Engineer: The binder covers a largely hydrophobic surface on a peptidase C39-like domain-containing protein, taking in an exposed strand edge and neighboring helices and loops.

The target is: MIQRHQLFRHEPHNDIFGDCHRTALGCLLDLEPWQVPHFAQLANTVPGYEWEAGQAEFLASMGLCSADVLFGGDGPIEGVFDFMQSRNPKAYYLLGGRSPRGTNHTVVCCGGGYAWDPHPDGGFLVGPLSNGFYEITFLMPLAMQLQEAA

The starting minibinder is: MSKYAKKAFRFLSDYFDVDESLSPNSFVKDFINNLLFGDDDDDDDDDDDIRAFVEIETDEGEIYRFFVSPDNKDEFSLPKNAEVKKIRIEVLR

Structure prediction before any mutation:
Amino acid sequence: MIQRHQLFRHEPHNDIFGDCHRTALGCLLDLEPWQVPHFAQLANTVPGYEWEAGQAEFLASMGLCSADVLFGGDGPIEGVFDFMQSRNPKAYYLLGGRSPRGTNHTVVCCGGGYAWDPHPDGGFLVGPLSNGFYEITFLMPLAMQLQEAA
Amino acid sequence: MSKYAKKAFRFLSDYFDVDESLSPNSFVKDFINNLLFGDDDDDDDDDDDIRAFVEIETDEGEIYRFFVSPDNKDEFSLPKNAEVKKIRIEVLR
């Protein structure tokens, strides 16, 4: 895990979307932000582009897939951290929620706590995403990678 | 195995009880069970009450859906030829 700040602030009135998610994914993978597609920008500006499919295609090119874990936002974020501390205390993961700026945001976490906020102003998360969930993203090897083709 | 897949695998195997010899479908099942229930050796763990809706998408676009609880965590399976592309888990508690 490396620490990097996102390259773009969220300016949707100028068709510039903040790149916190791809930057956080890069941090987890030891990549610079420009080495990861800006999924949010593409999803908002390229007709037919789907964020989840684009992320899956990028991860597959690296031998990876993702597992998303959703927690209802009617409970506090501490419930997510307690869940992860008890079950996955050493795991690094991405966590989606609402930033202090009111935007959907992605940060890096480890076990029961925050690890890195790619936004230069910081502040981590203050609530669930606009869809009402806290969303964890885990990275795992593709099953084919585990078997290694003979 | 790619260096990124080795990194992800080593990270998981340091924490999860993942066996490299597992079939792809057994690995996915073991990953989900470890994620939701952790190490079963913990006597004080309250995660026995965890329930989840699990959705698995294959590389061909097939969707498999399971309700998972402590009582049935060993009962779900995928077709042997399924290639998992994405996992989505909604925790119900």

Analyst: Every structure and binding outcome here is computed, not measured.

Engineer: Binder K85, on a strand, rests against target A56. Does K to R at position 85 weaken the hold?

Analyst: No, the predicted hold is firmer, making this the incumbent. R85 only grazes target A60, C65 and S66, so its contacts don't explain the gain.

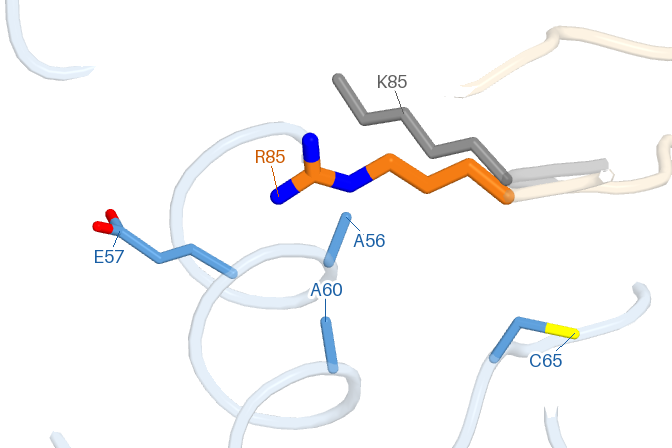
K to R at position 85 near target A56, A60 and C65, with the old side chain gray, the new orange and target residues blue. Dashes in these pictures mark polar contacts in a single prediction; the text goes by what most predictions agree on, which may be fewer bonds.

Engineer: Binder A8, in the first helix, touches target M140 and P141. Is A to L at position 8 an improvement?

Analyst: No, it's predicted to be on par, so alanine stays. Leucine also reaches target L139, suggesting room for bulk but little reward.

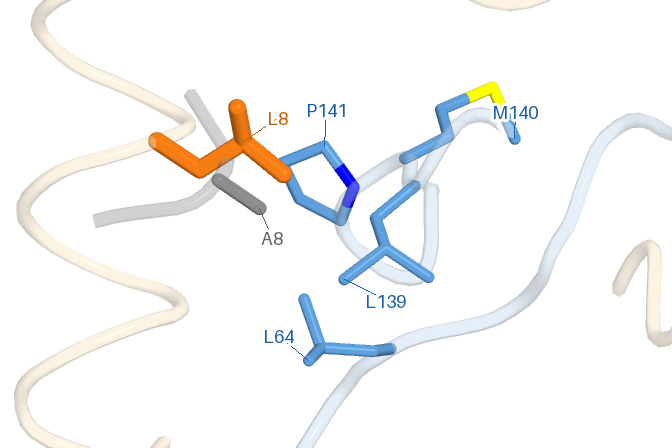
A to L at position 8, with target L139, M140 and P141.

Engineer: Binder L12 leans on target M140. What do you anticipate from L to K at position 12?

Analyst: Essentially no predicted change, and leucine stays. Lysine finds no lasting partner, so that contact seems dispensable.

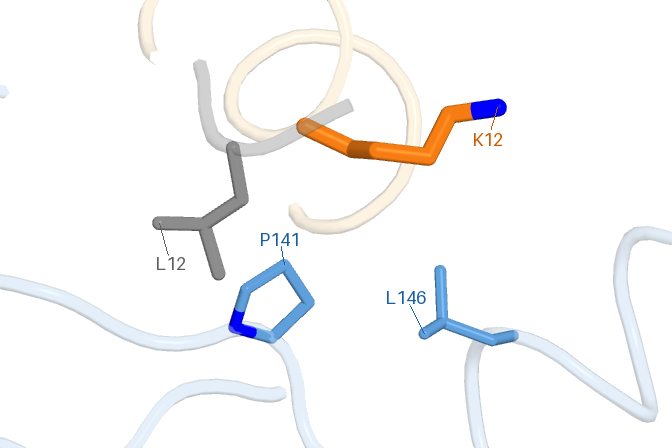
L to K at position 12 near target P141 and L146, the old binder overlaid on the new pose.

Engineer: Binder P24, in the second helix, meets target A143 and Q147. Does P to T at position 24 loosen the hold?

Analyst: Yes, the predicted hold is reduced. Threonine keeps only A143. Proline's ring probably supplies both a snug fit and a rigid backbone.

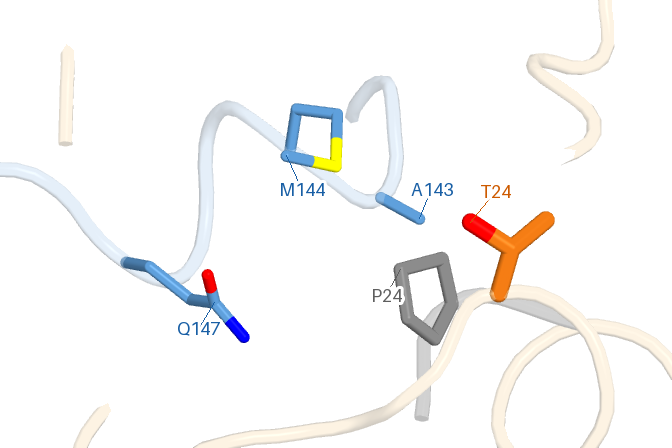
P to T at position 24, with target A143 and Q147.

Engineer: Binder F31 nestles against target A67, F138 and M140. Does F to Y at position 31 beat the incumbent?

Analyst: No, it's a predicted step backward. Tyrosine retains only M140, likely because its hydroxyl is poorly accommodated in this nonpolar patch.

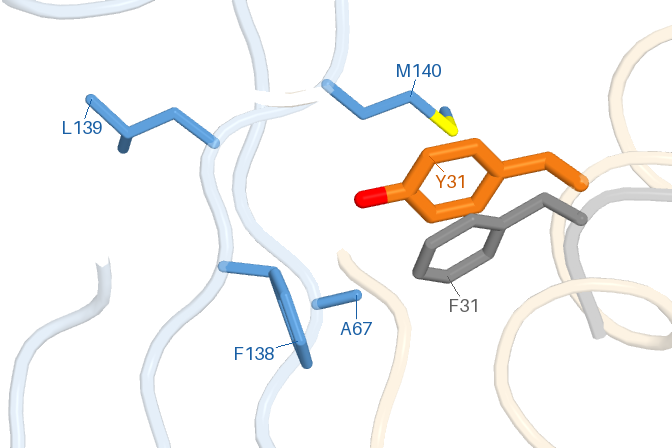
F to Y at position 31, with target A67, F138 and M140.

Engineer: Binder Y15, in a loop, lies against target K90 and A91. What would Y to N at position 15 do?

Analyst: Predicted binding declines. Asparagine trades that packing for a hydrogen bond to target Y92's backbone. Binder S2 also loses its hydrogen bonds, so the cost may lie elsewhere.

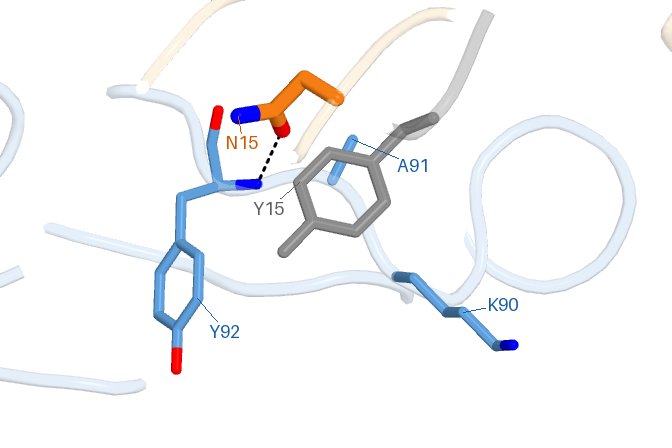
Y to N at position 15 near target K90, A91 and Y92, the old binder overlaid on the new pose.

Engineer: Binder F27 contacts target M140, P141 and L146. Does F to E at position 27 reduce the hold?

Analyst: Yes, in the prediction. Glutamate makes no stable contact and the binder shifts. A charge is presumably a poor substitute for a ring among these hydrophobic side chains.

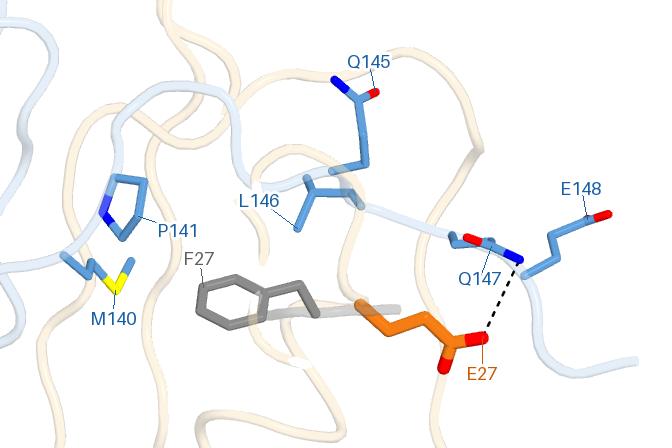
F to E at position 27, with target M140, P141 and L146.

Engineer: Binder S2 hydrogen-bonds to target M62's backbone and, through its own backbone, to target Q145. Binder A82 has no regular partner. Are S to N at position 2 and A to L at position 82 together an improvement?

Analyst: Yes, a predicted improvement, and both carry forward. N2 preserves both bonds, L82 brushes target A143, and binder V84 now meets target C65. The added nonpolar contact may help, but neither swap can be credited alone.

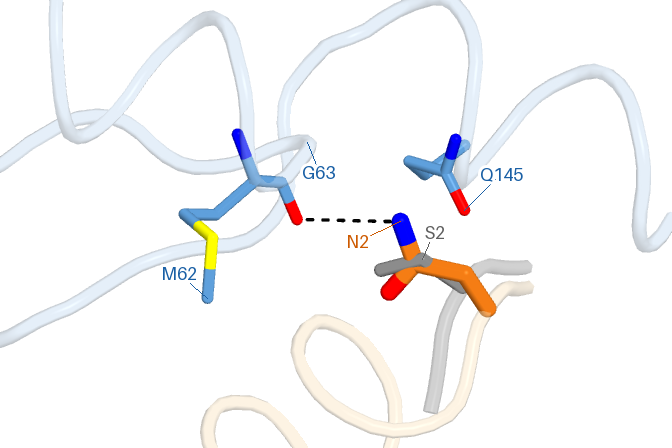
S to N at position 2, with target M62, G63 and Q145.

Engineer: Binder F9 now only skims target P141. What do you expect from F to L at position 9?

Analyst: Better predicted binding, giving a new incumbent. Leucine settles against P141, perhaps because a smaller, branched side chain fits more easily beside the proline.

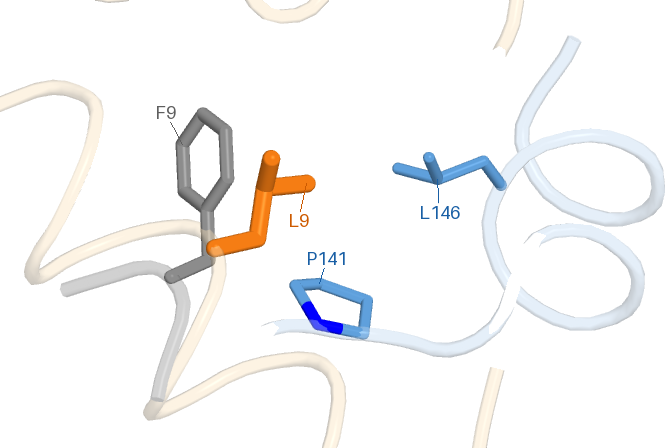
F to L at position 9, with target P141 and L146.

Engineer: With binder L9 on target P141 and binder L82 grazing target A143, do L to F at position 9 and L to S at position 82 weaken the hold?

Analyst: Yes, the modelled hold weakens. F9 touches target P141 and L146, while S82 loses contact. That fits the preference for leucine at 9, though serine may share the blame.

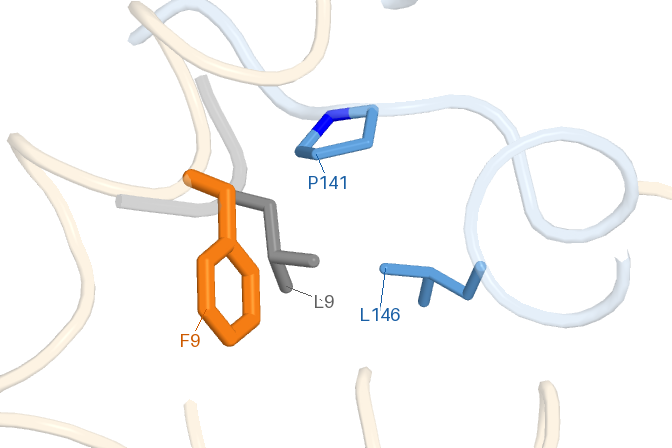
L to F at position 9, with target P141 and L146.

Engineer: Binder N2 bonds to target M62 and Q145, binder Y4 touches target L31 and M62, and binder F11 meets target A91, Y92 and F138. Is a variant with N to M at position 2, Y to V at position 4 and F to M at position 11 better?

Analyst: No, it's predicted to be worse. Neither methionine holds a contact, and V4 keeps only M62. Lost hydrogen bonds and lost aromatic packing could each contribute.

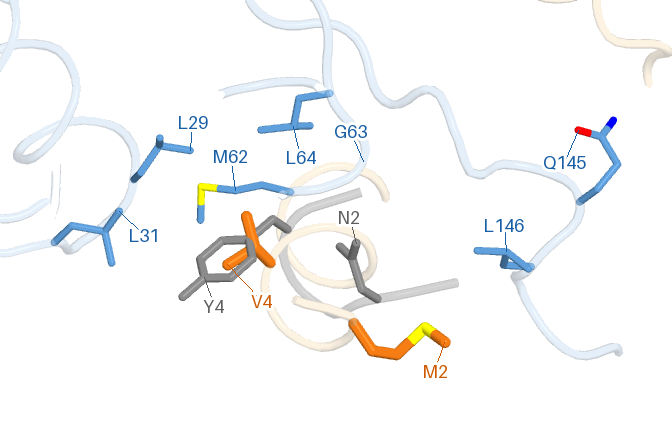
Y to V at position 4 and N to M at position 2, with target L31, M62 and Q145.

Engineer: Binder F16 rests on target R87 and F138, binder L36's backbone bonds to target R87, and binder K86 forms salt bridges with target E52 and D68. What follows from F to M at position 16, L to I at position 36 and K to V at position 86?

Analyst: A predicted decline. I36 keeps the backbone bond, but M16 loses contact and V86 merely skims target S66 and D68. The missing ring or the missing charge pairing could be responsible.

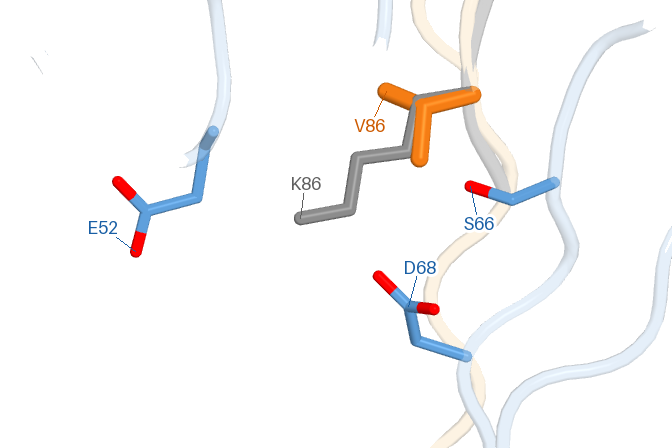
K to V at position 86, with target E52, S66 and D68.

Engineer: Binder Y15 touches target N88, K90 and A91, while binder S13 and L22 lack steady partners. Do S to G at position 13, Y to G at position 15 and L to M at position 22 loosen the hold?

Analyst: No, the predicted hold is firmer, and all three join the incumbent. G15's backbone hydrogen-bonds to target N88, G13 grazes that residue, and M22 brushes target L146. Glycine may let the loop bend closer, which asparagine at 15 might not allow, but the swaps aren't separated.

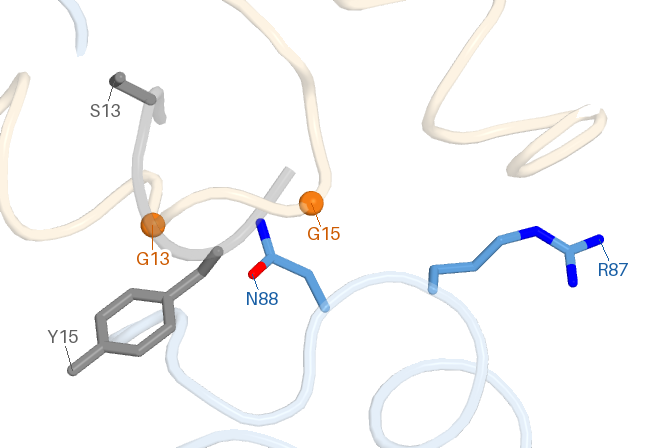
Y to G at position 15 and S to G at position 13 near target R87 and N88, the old binder overlaid on the new pose.

Engineer: Binder N2 still bonds to target M62 and Q145, and binder E90 lies against target F133. Do N to Y at position 2 and E to A at position 90 improve things?

Analyst: No, they're a large predicted step backward. Y2 loses both bonds and just grazes Q145, while A90 gives up F133 and skims target L70. As with methionine, position 2 seems unsuited to bulk, though shortening residue 90 may matter too.

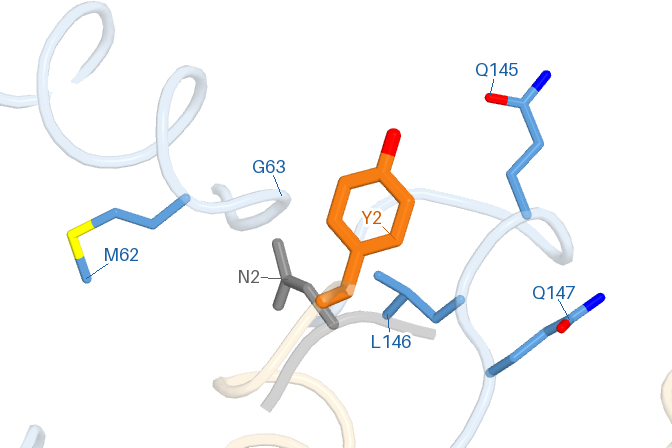
N to Y at position 2, with target M62, G63 and Q145.

Engineer: Binder K86 now makes only light contact with target E52, S66 and D68. What would you anticipate from K to H at position 86?

Analyst: Essentially no predicted change, so lysine stays. Histidine sits against D68 and hydrogen-bonds to it, suggesting either polar side chain can serve.

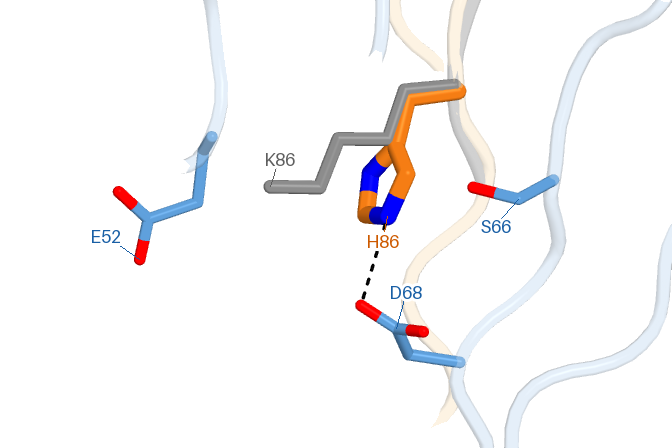
K to H at position 86, with target E52, S66 and D68.

Engineer: Binder P24 touches target A143 and Q147, binder N25 has no steady partner, and binder K86 skims target E52, S66 and D68. Do P to S at position 24, N to D at position 25 and K to H at position 86 reduce the hold?

Analyst: Yes, the computed hold drops. S24 only grazes A143, D25 finds no partner, and H86 meets S66 and bonds to D68. Histidine alone is neutral, so suspicion falls on the other swaps.

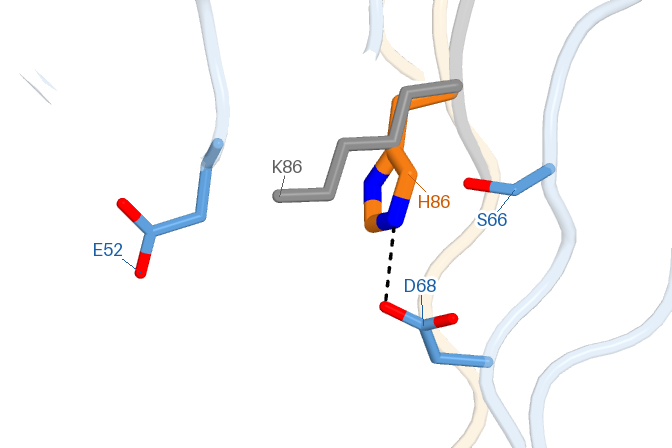
K to H at position 86, with target E52, S66 and D68.

Engineer: Binder I50 brushes target F83 and R87, and binder P24 sits on target A143 and Q147. Is I to L at position 50 with P to S at position 24 an improvement?

Analyst: No, it's a predicted setback. L50 settles onto F83, but S24 again only grazes A143, and binder L12 and G15 lose their backbone bonds to target N88. Every variant lacking this proline fares worse, making its loss the likelier cause.

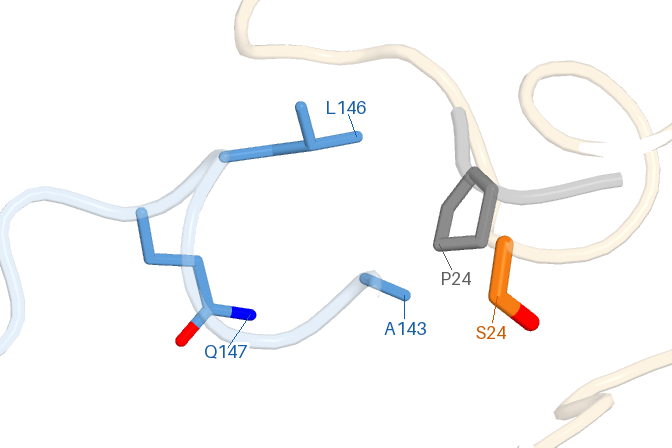
P to S at position 24, with target A143, L146 and Q147.

Engineer: Which design comes out best?

Analyst: The incumbent carrying N2, L9, G13, G15, M22, L82 and R85, predicted to bind far better than the start: MNKYAKKALRFLGDGFDVDESMSPNSFVKDFINNLLFGDDDDDDDDDDDIRAFVEIETDEGEIYRFFVSPDNKDEFSLPKNLEVRKIRIEVLR

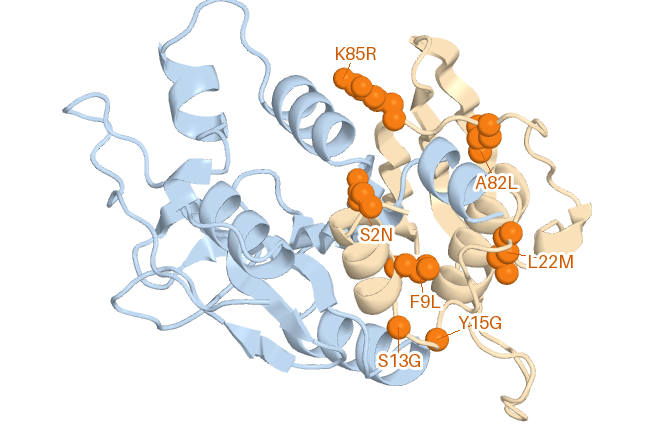
The final complex, with the target pale blue, the binder pale orange and side chains that differ from the start as orange spheres.

Engineer: What does this target want from a binder?

Analyst: The predictions favor a hydrophobic center: binder F27 on target M140 and L146, binder F31 on target A67, F138 and M140, and binder L35 on target V69, F83 and F138. Alongside, binder I87, I89 and V91 pair backbone to backbone with target S66, D68 and L70, though no swap tests that pairing.

Around this center, they favor proline at binder position 24 and leucine at 9. Less certainly, since the evidence comes from combined swaps, they favor a small hydrogen-bonding residue at 2, aromatics at 4, 11 and 16, and glycines at 13 and 15 near target N88. Arginine is preferred to lysine at 85, lysine or histidine suits 86 beside target D68, and 8 and 12 tolerate the swaps tried.

They argue against glutamate at 27, a hydroxyl on the ring at 31, asparagine at 15, threonine or serine at 24, and probably bulky side chains at 2.